Target, a LURP-one-related family protein from Bacillota: MKKLFIKQKVFKITDHYPITDENQETIYQVDQDFKLIGNTVRVSDKYGSELFVVSKEVFTLLPRFVVRFANGNEVVLKSRFTLFNKEIDIDPDGLKLFLKGDFFDHNFSLYENNTQIGSITEEYFTWGDTFVLTINDESKQDLIVAIMIAVDCIKDDQEKRR

Starting nanobody (VHH): QVQLVESGGGLVQPGGSLRLSCAASRSNISLDAPGWYRQAPGKERESVASHISPDSTYYADSVKGRFTISRDNAKNTVYLQMNSLKPEDTAVYYCTTVDPERERLSWGQGTQVTVSS

Backbone model:
Amino acid sequence: MKKLFIKQKVFKITDHYPITDENQETIYQVDQDFKLIGNTVRVSDKYGSELFVVSKEVFTLLPRFVVRFANGNEVVLKSRFTLFNKEIDIDPDGLKLFLKGDFFDHNFSLYENNTQIGSITEEYFTWGDTFVLTINDESKQDLIVAIMIAVDCIKDDQEKRR
Amino acid sequence: QVQLVESGGGLVQPGGSLRLSCAASRSNISLDAPGWYRQAPGKERESVASHISPDSTYYADSVKGRFTISRDNAKNTVYLQMNSLKPEDTAVYYCTTVDPERERLSWGQGTQVTVSS
């Protein structure tokens, strides 16, 4: 189990923010590139080497995101967020994930079947409020971070639509 | 409210260098996650460089290896060293810092950089 940290005061205020470990050492550099069409979020290590890119597909009925990893692998996150269903389908893996909790308040858990693979919570520290990502399945760390970014983009689209 | 003042812009030939400076208006206000943006005529404003954290700095692909962001905490000033300038670098350059009270970036008024022979 691993924890990653995002300071709330820079999150969504700057186009660029770090995701750190408990020692405030940068694990991911997140760089947002919002355009009129085809928004992109690039994720690199602290030296600027690309790890993966999350791109929102345009003109889709439900939100879809393509995650392209540095090794060339690519997955598609297909959200099925409805009143009764908070699922993300992952192609081509066929993986189905379920969100439990309140993703509008950055307080939710991510499940593969009945197994929690990750979560996000808000915690208070002396330096300010912080979002804490708990990575239960460390083999899926990059994927879990990509999903958090994608879910947050869905929230932004809903809040910015007028 | 934080007010930012840029300086160091001007006209320069291709291949030349300029150093932009940005200072906060009050000495007791630290720059928080300072950065530089630019906007060329007819283009959207873009992020050029940001001091994301003590161990992480962002640079746009178009300026990597040519531009360097730095800061002097004693002077509460952030700099953008621009080397090997190209006509494509012509833009108004803005410095920024986080404004936690307003939950947004604070922007300077901008300084013009023109790269032309």

Residues are numbered sequentially along each chain, without an antibody scheme. The site lay on target strands carrying His16, Tyr17, Pro18, Gln29 and Asp31, flanked by loop residues Ile13, Asp15 and Thr26 and helical Lys9. The binder's CDR2 covered the strands and Thr26, CDR1 reached Lys9, CDR3 met Ile13, and the framework hydrogen-bonded to Asp15 and His16.

All structures and outcomes here were computed, and none came from an assay. Each variant mutated the binder and was compared with its parent, the best design up to that point.

## Variant 1

With Ile52Glu and Tyr58Gln introduced, predicted affinity fell sharply. In CDR2, Ile52 had rested against target His16, Tyr17, Pro18 and Gln29, and Tyr58 against His16 and Asp31. The variant could not be placed reliably. Polar replacements probably covered this surface poorly, though their effects could not be separated.

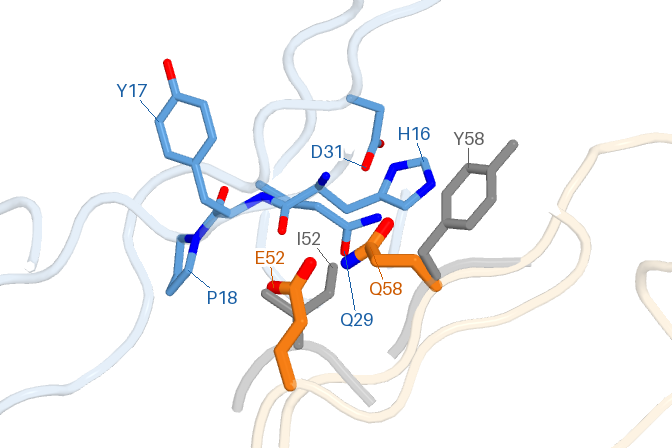
Ile52Glu and Tyr58Gln overlaid on the parent's pose near target His16, Tyr17, Pro18, Gln29 and Asp31, with old side chains gray, new ones orange and target residues blue. In every panel, a dashed line is a polar contact in that particular model; some don't hold up in repeat predictions, and the text doesn't count them.

## Variant 2

The variant with Thr57Ser and Tyr58Trp looked like a better binder than the parent in the model. Trp58 kept the contacts with target His16 and Asp31 and added a hydrogen bond to Asp31, plausibly through its indole NH. Ser57 made a backbone hydrogen bond to target Gln29, which threonine had only grazed. Binder Asp55 and Ser56 gained a salt bridge and a hydrogen bond, respectively, with target Lys46, while framework Ser47 lost its packing against His16. Both mutations were carried forward, with the credit undivided.

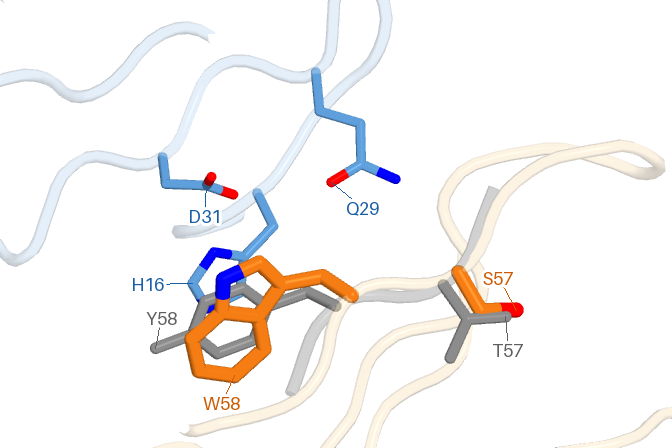
Tyr58Trp and Thr57Ser with target His16, Gln29 and Asp31.

## Variant 3

Once the binder acquired Ser53Thr, the modelled complex was far less stable. Ser53 in CDR2 had touched target Pro18 and hydrogen-bonded to Thr26. Threonine keeps the hydroxyl, yet no dependable pose emerged, and the contacts did not explain why.

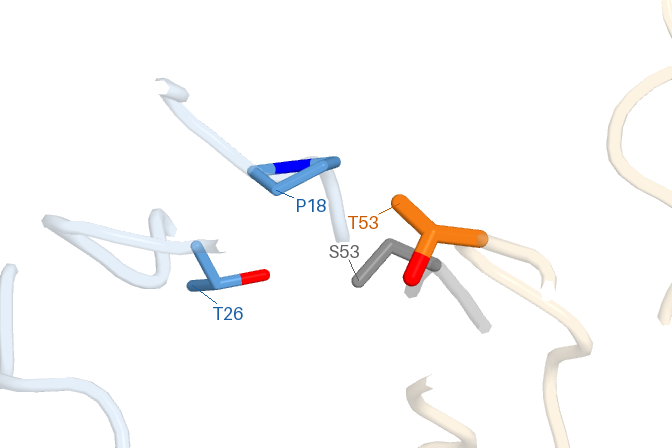
Ser53Thr with target Pro18 and Thr26.

## Variant 4

Our model suggested that Ile52Leu enhanced recognition of the target. Leucine retained the parent's contacts with target His16, Tyr17 and Pro18 and also reached Gln29, although binder Ser53 lost contact with Pro18. Moving the branch point away from the backbone probably gave a better fit with the same hydrophobic character. Leu52 was kept.

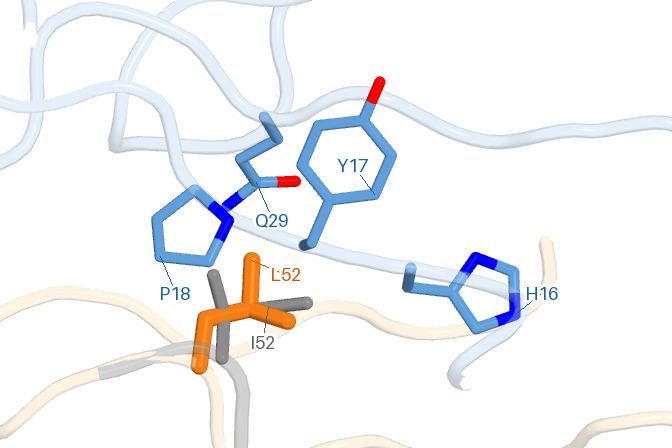
Ile52Leu with target His16, Tyr17, Pro18 and Gln29.

## Variant 5

Trp58Phe with Leu105Pro was predicted to be strongly unfavorable for binding. Phe58 still lay against target His16 and Asp31 but had no donor for the hydrogen bond to Asp31. In CDR3, Pro105 settled against target Ile13, which leucine had only brushed. The lost bond or proline's backbone constraint could have been responsible.

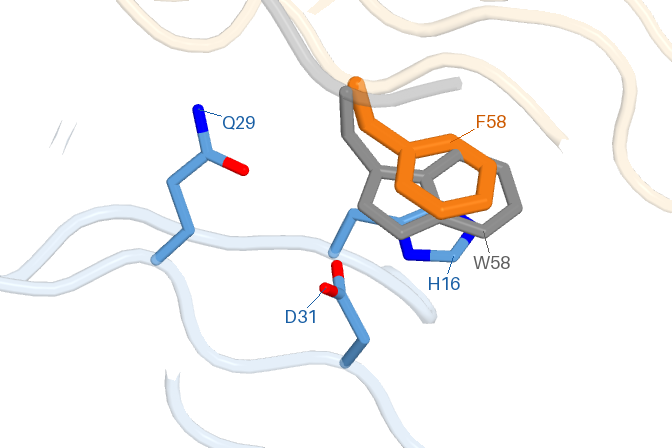
Trp58Phe with target His16, Gln29 and Asp31.

## Variant 6

With Ser53Thr and Val98Ile introduced, computed affinity dropped steeply. Ser53 had hydrogen-bonded to target Thr26, and Val98 in CDR3 had leaned on target Ile13. Both changes were conservative, but the variant's position on the target was uncertain, and neither could be singled out.

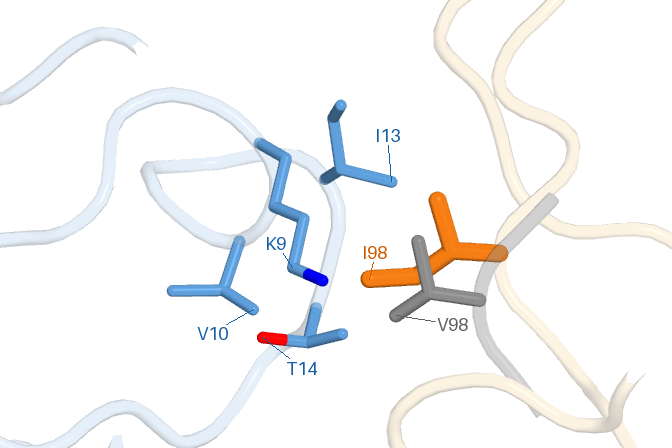
Val98Ile with target Lys9, Val10, Ile13 and Thr14.

## Variant 7

The variant with Ala33Val and Ser56Arg was predicted to bind much worse than the parent. Val33 in CDR1 made firmer contact with target Val10, and Arg56 kept serine's contacts with Thr26, Gln29 and Lys46. However, binder Ser50 came away from target His16, and Leu52 from Tyr17 and Pro18. Either added bulk may have displaced CDR2 from the strands.

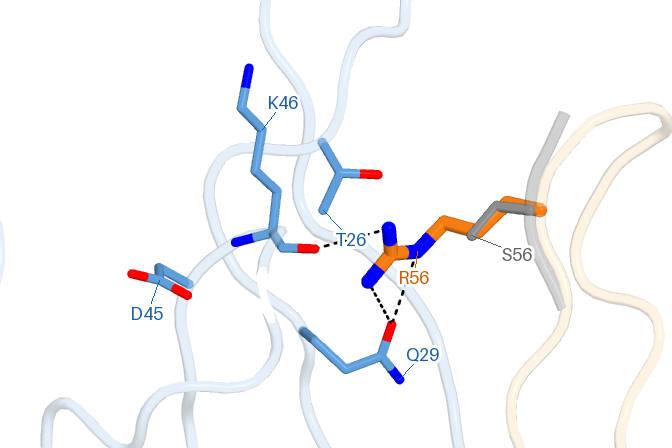
Ser56Arg with target Thr26, Gln29, Asp45 and Lys46, the parent overlaid on the new pose.

## Variant 8

After the binder acquired Trp58Lys and Arg104Trp, the predicted complex was much less stable. The mutations removed the ring that met target His16 and Asp31 and added one in CDR3, where Arg104 had scarcely reached target Ile13. No credible pose resulted. Position 58 was the likelier cause, given its more extensive contacts.

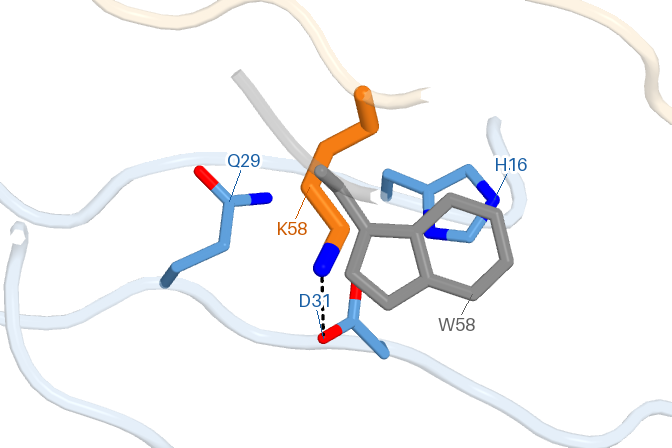
Trp58Lys with target His16, Gln29 and Asp31.

## Variant 9

Our model suggested that Ser57Leu with Val98Met severely hindered recognition of the target. Ser57 had made a backbone hydrogen bond to target Gln29, and Val98 had contacted Ile13. The variant lacked a trustworthy pose. Either longer side chain might have crowded the interface.

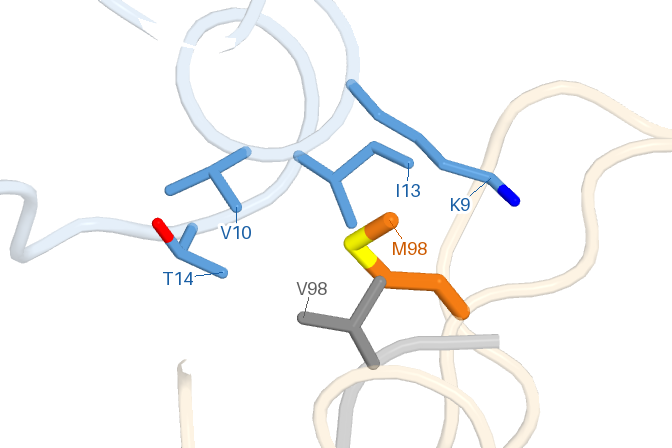
Val98Met with target Lys9, Val10, Ile13 and Thr14.

## Variant 10

Asp32Trp with Arg104Leu was computed to be unfavorable for binding. Trp32 in CDR1 still touched target Lys9 but could not form aspartate's salt bridge. Leu104, like arginine, only skimmed target Ile13. The lost charge pair was a plausible cause, though it was not tested alone.

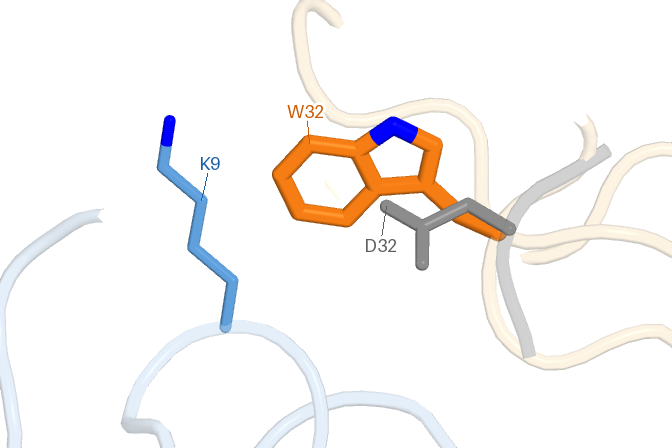
Asp32Trp with target Lys9.

## Variant 11

With Trp58Lys introduced alone, predicted affinity fell sharply. No reliable pose was found, so this mutation was damaging even without Arg104Trp. Lysine could in principle pair with target Asp31, but its flexible chain apparently could not replace a broad ring against His16.

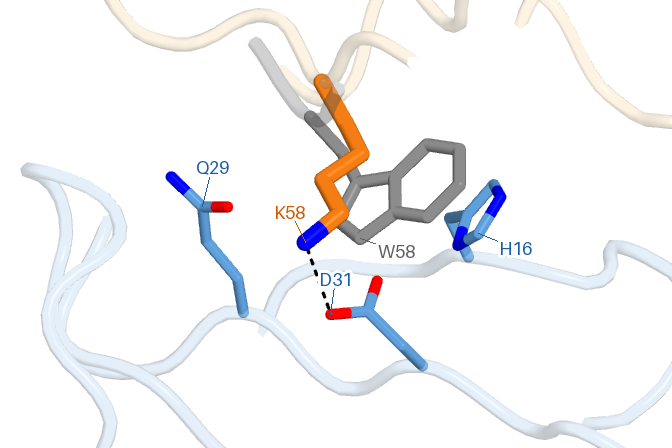
Trp58Lys with target His16, Gln29 and Asp31.

## Variant 12

The Trp58Ser variant looked like a far worse binder than the parent in the model, which could not place it with confidence. Serine can donate a hydrogen bond but was probably too short to span target His16 and Asp31 as tryptophan had.

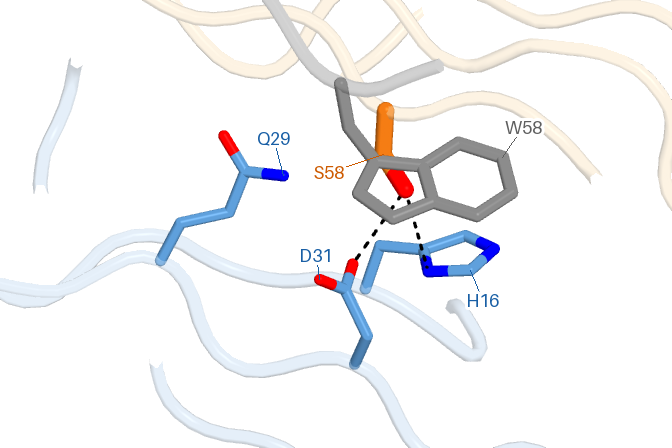
Trp58Ser with target His16, Gln29 and Asp31.

## Variant 13

When the binder acquired Ser50Leu, the modelled complex became far less stable. This CDR2 position still touched target His16, but binder Leu52 lost Gln29, and Ser53 and Asp55 each lost a hydrogen bond to target Thr26. The larger side chain seemed to wedge the rest of the loop away.

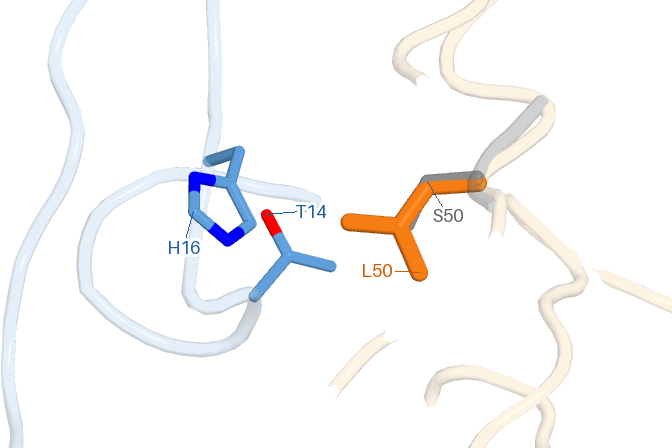
Ser50Leu with target Thr14 and His16, the parent overlaid on the new pose.

## Variant 14

Our model suggested that Ala33Leu with Ser53Thr enhanced recognition of the target. Alanine had hardly reached target Val10 and Thr14, whereas Leu33 filled in against both and Tyr17. Thr53 kept the hydrogen bond to target Thr26 and added contact with Pro18. Binder Asp55 lost one hydrogen bond to Thr26 and moved against the like-charged target Glu25.

Ser53Thr had fared badly in variants 3 and 6, so its effect appeared to depend on context. Leu33 may have steadied the pose, but it was never tested alone. Both mutations were carried forward.

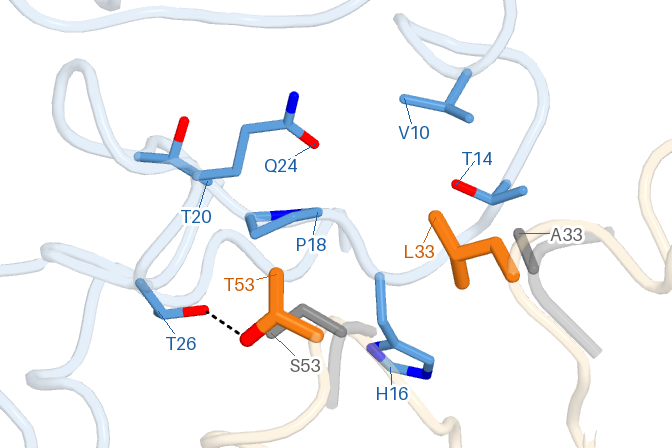
Ala33Leu and Ser53Thr with target Val10, Thr14, His16, Pro18, Thr20, Gln24 and Thr26.

## Variant 15

Leu105Gln was predicted to be neutral for binding. Leucine had made only glancing contact with target Ile13 and Thr14, and glutamine rested against Thr14. This CDR3 position seemed peripheral enough to accept a polar side chain. The parent was retained.

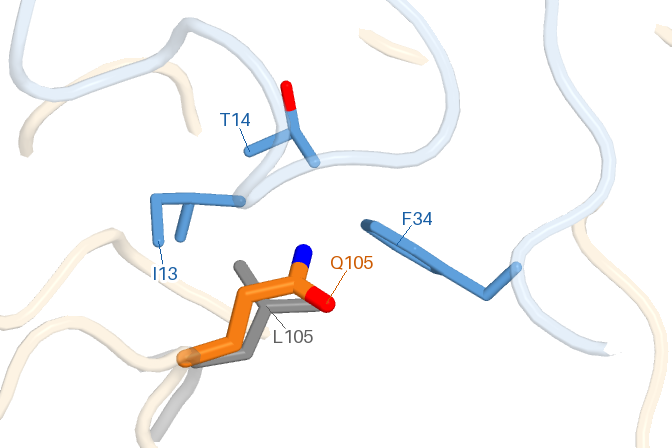
Leu105Gln with target Ile13, Thr14 and Phe34.

## Variant 16

With Thr53Val introduced, computed affinity dropped steeply, and no convincing pose remained. Valine has nearly threonine's shape and might have suited target Pro18, but it lacks the hydroxyl. This pointed to the hydrogen bond with target Thr26 as important.

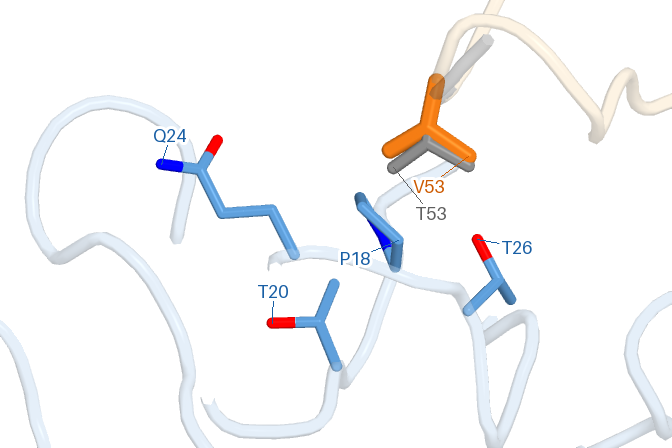
Thr53Val with target Pro18, Thr20, Gln24 and Thr26.

## Variant 17

The Asp55Asn variant was predicted to bind worse than the parent. Asp55 in CDR2 had formed a salt bridge with target Lys46 and a hydrogen bond to the Thr26 backbone. Asn55 lost both and only brushed target Glu25. Those interactions apparently outweighed any repulsion from Glu25.

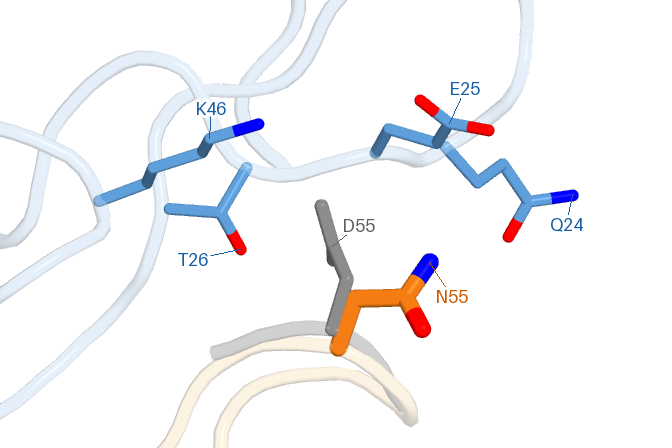
Asp55Asn with target Gln24, Glu25, Thr26 and Lys46.

## Final design

The best design overall was variant 14: QVQLVESGGGLVQPGGSLRLSCAASRSNISLDLPGWYRQAPGKERESVASHLTPDSSWYADSVKGRFTISRDNAKNTVYLQMNSLKPEDTAVYYCTTVDPERERLSWGQGTQVTVSS

It carried Ala33Leu, Ile52Leu, Ser53Thr, Thr57Ser and Tyr58Trp. Its interface was modelled with confidence, and it was predicted to bind far better than the starting nanobody.

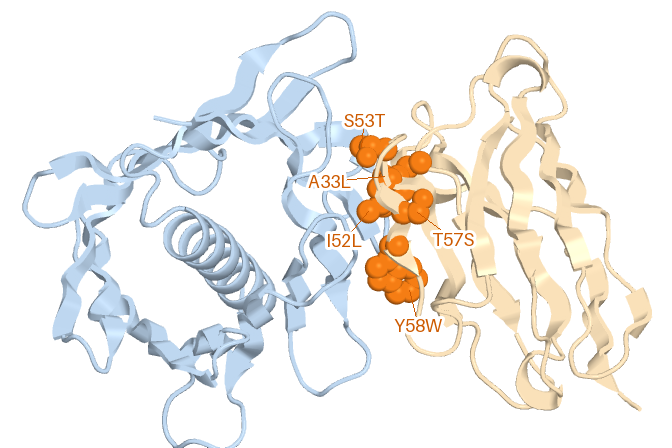
The final complex, with the target pale blue, the binder pale orange and side chains that differ from the start as orange spheres.

## What the target wants

The predictions favored an interface carried by CDR2. At binder position 58 they preferred a large aromatic with a hydrogen-bond donor, facing target His16 and Asp31. Position 52 suited leucine, across target His16, Tyr17, Pro18 and Gln29. Position 53 called for a hydroxyl toward target Thr26, and position 55 for a carboxylate toward Lys46. Serines at binder positions 50, 56 and 57 accompanied the best fit, while framework Tyr37 and Ser47 hydrogen-bonded to target Asp15 and His16. In CDR1, Leu33 against target Val10, Thr14 and Tyr17 was favored together with Thr53.

The predictions argued against lysine or serine at binder position 58, added bulk at 50, and removing the hydroxyl at 53 or the charge at 55. Threonine at 53 fared poorly without Leu33. Glutamate at 52, larger residues at 56, 57 and 98, tryptophan at 32 and proline at 105 appeared only in unfavorable pairs, so the case against each was weaker.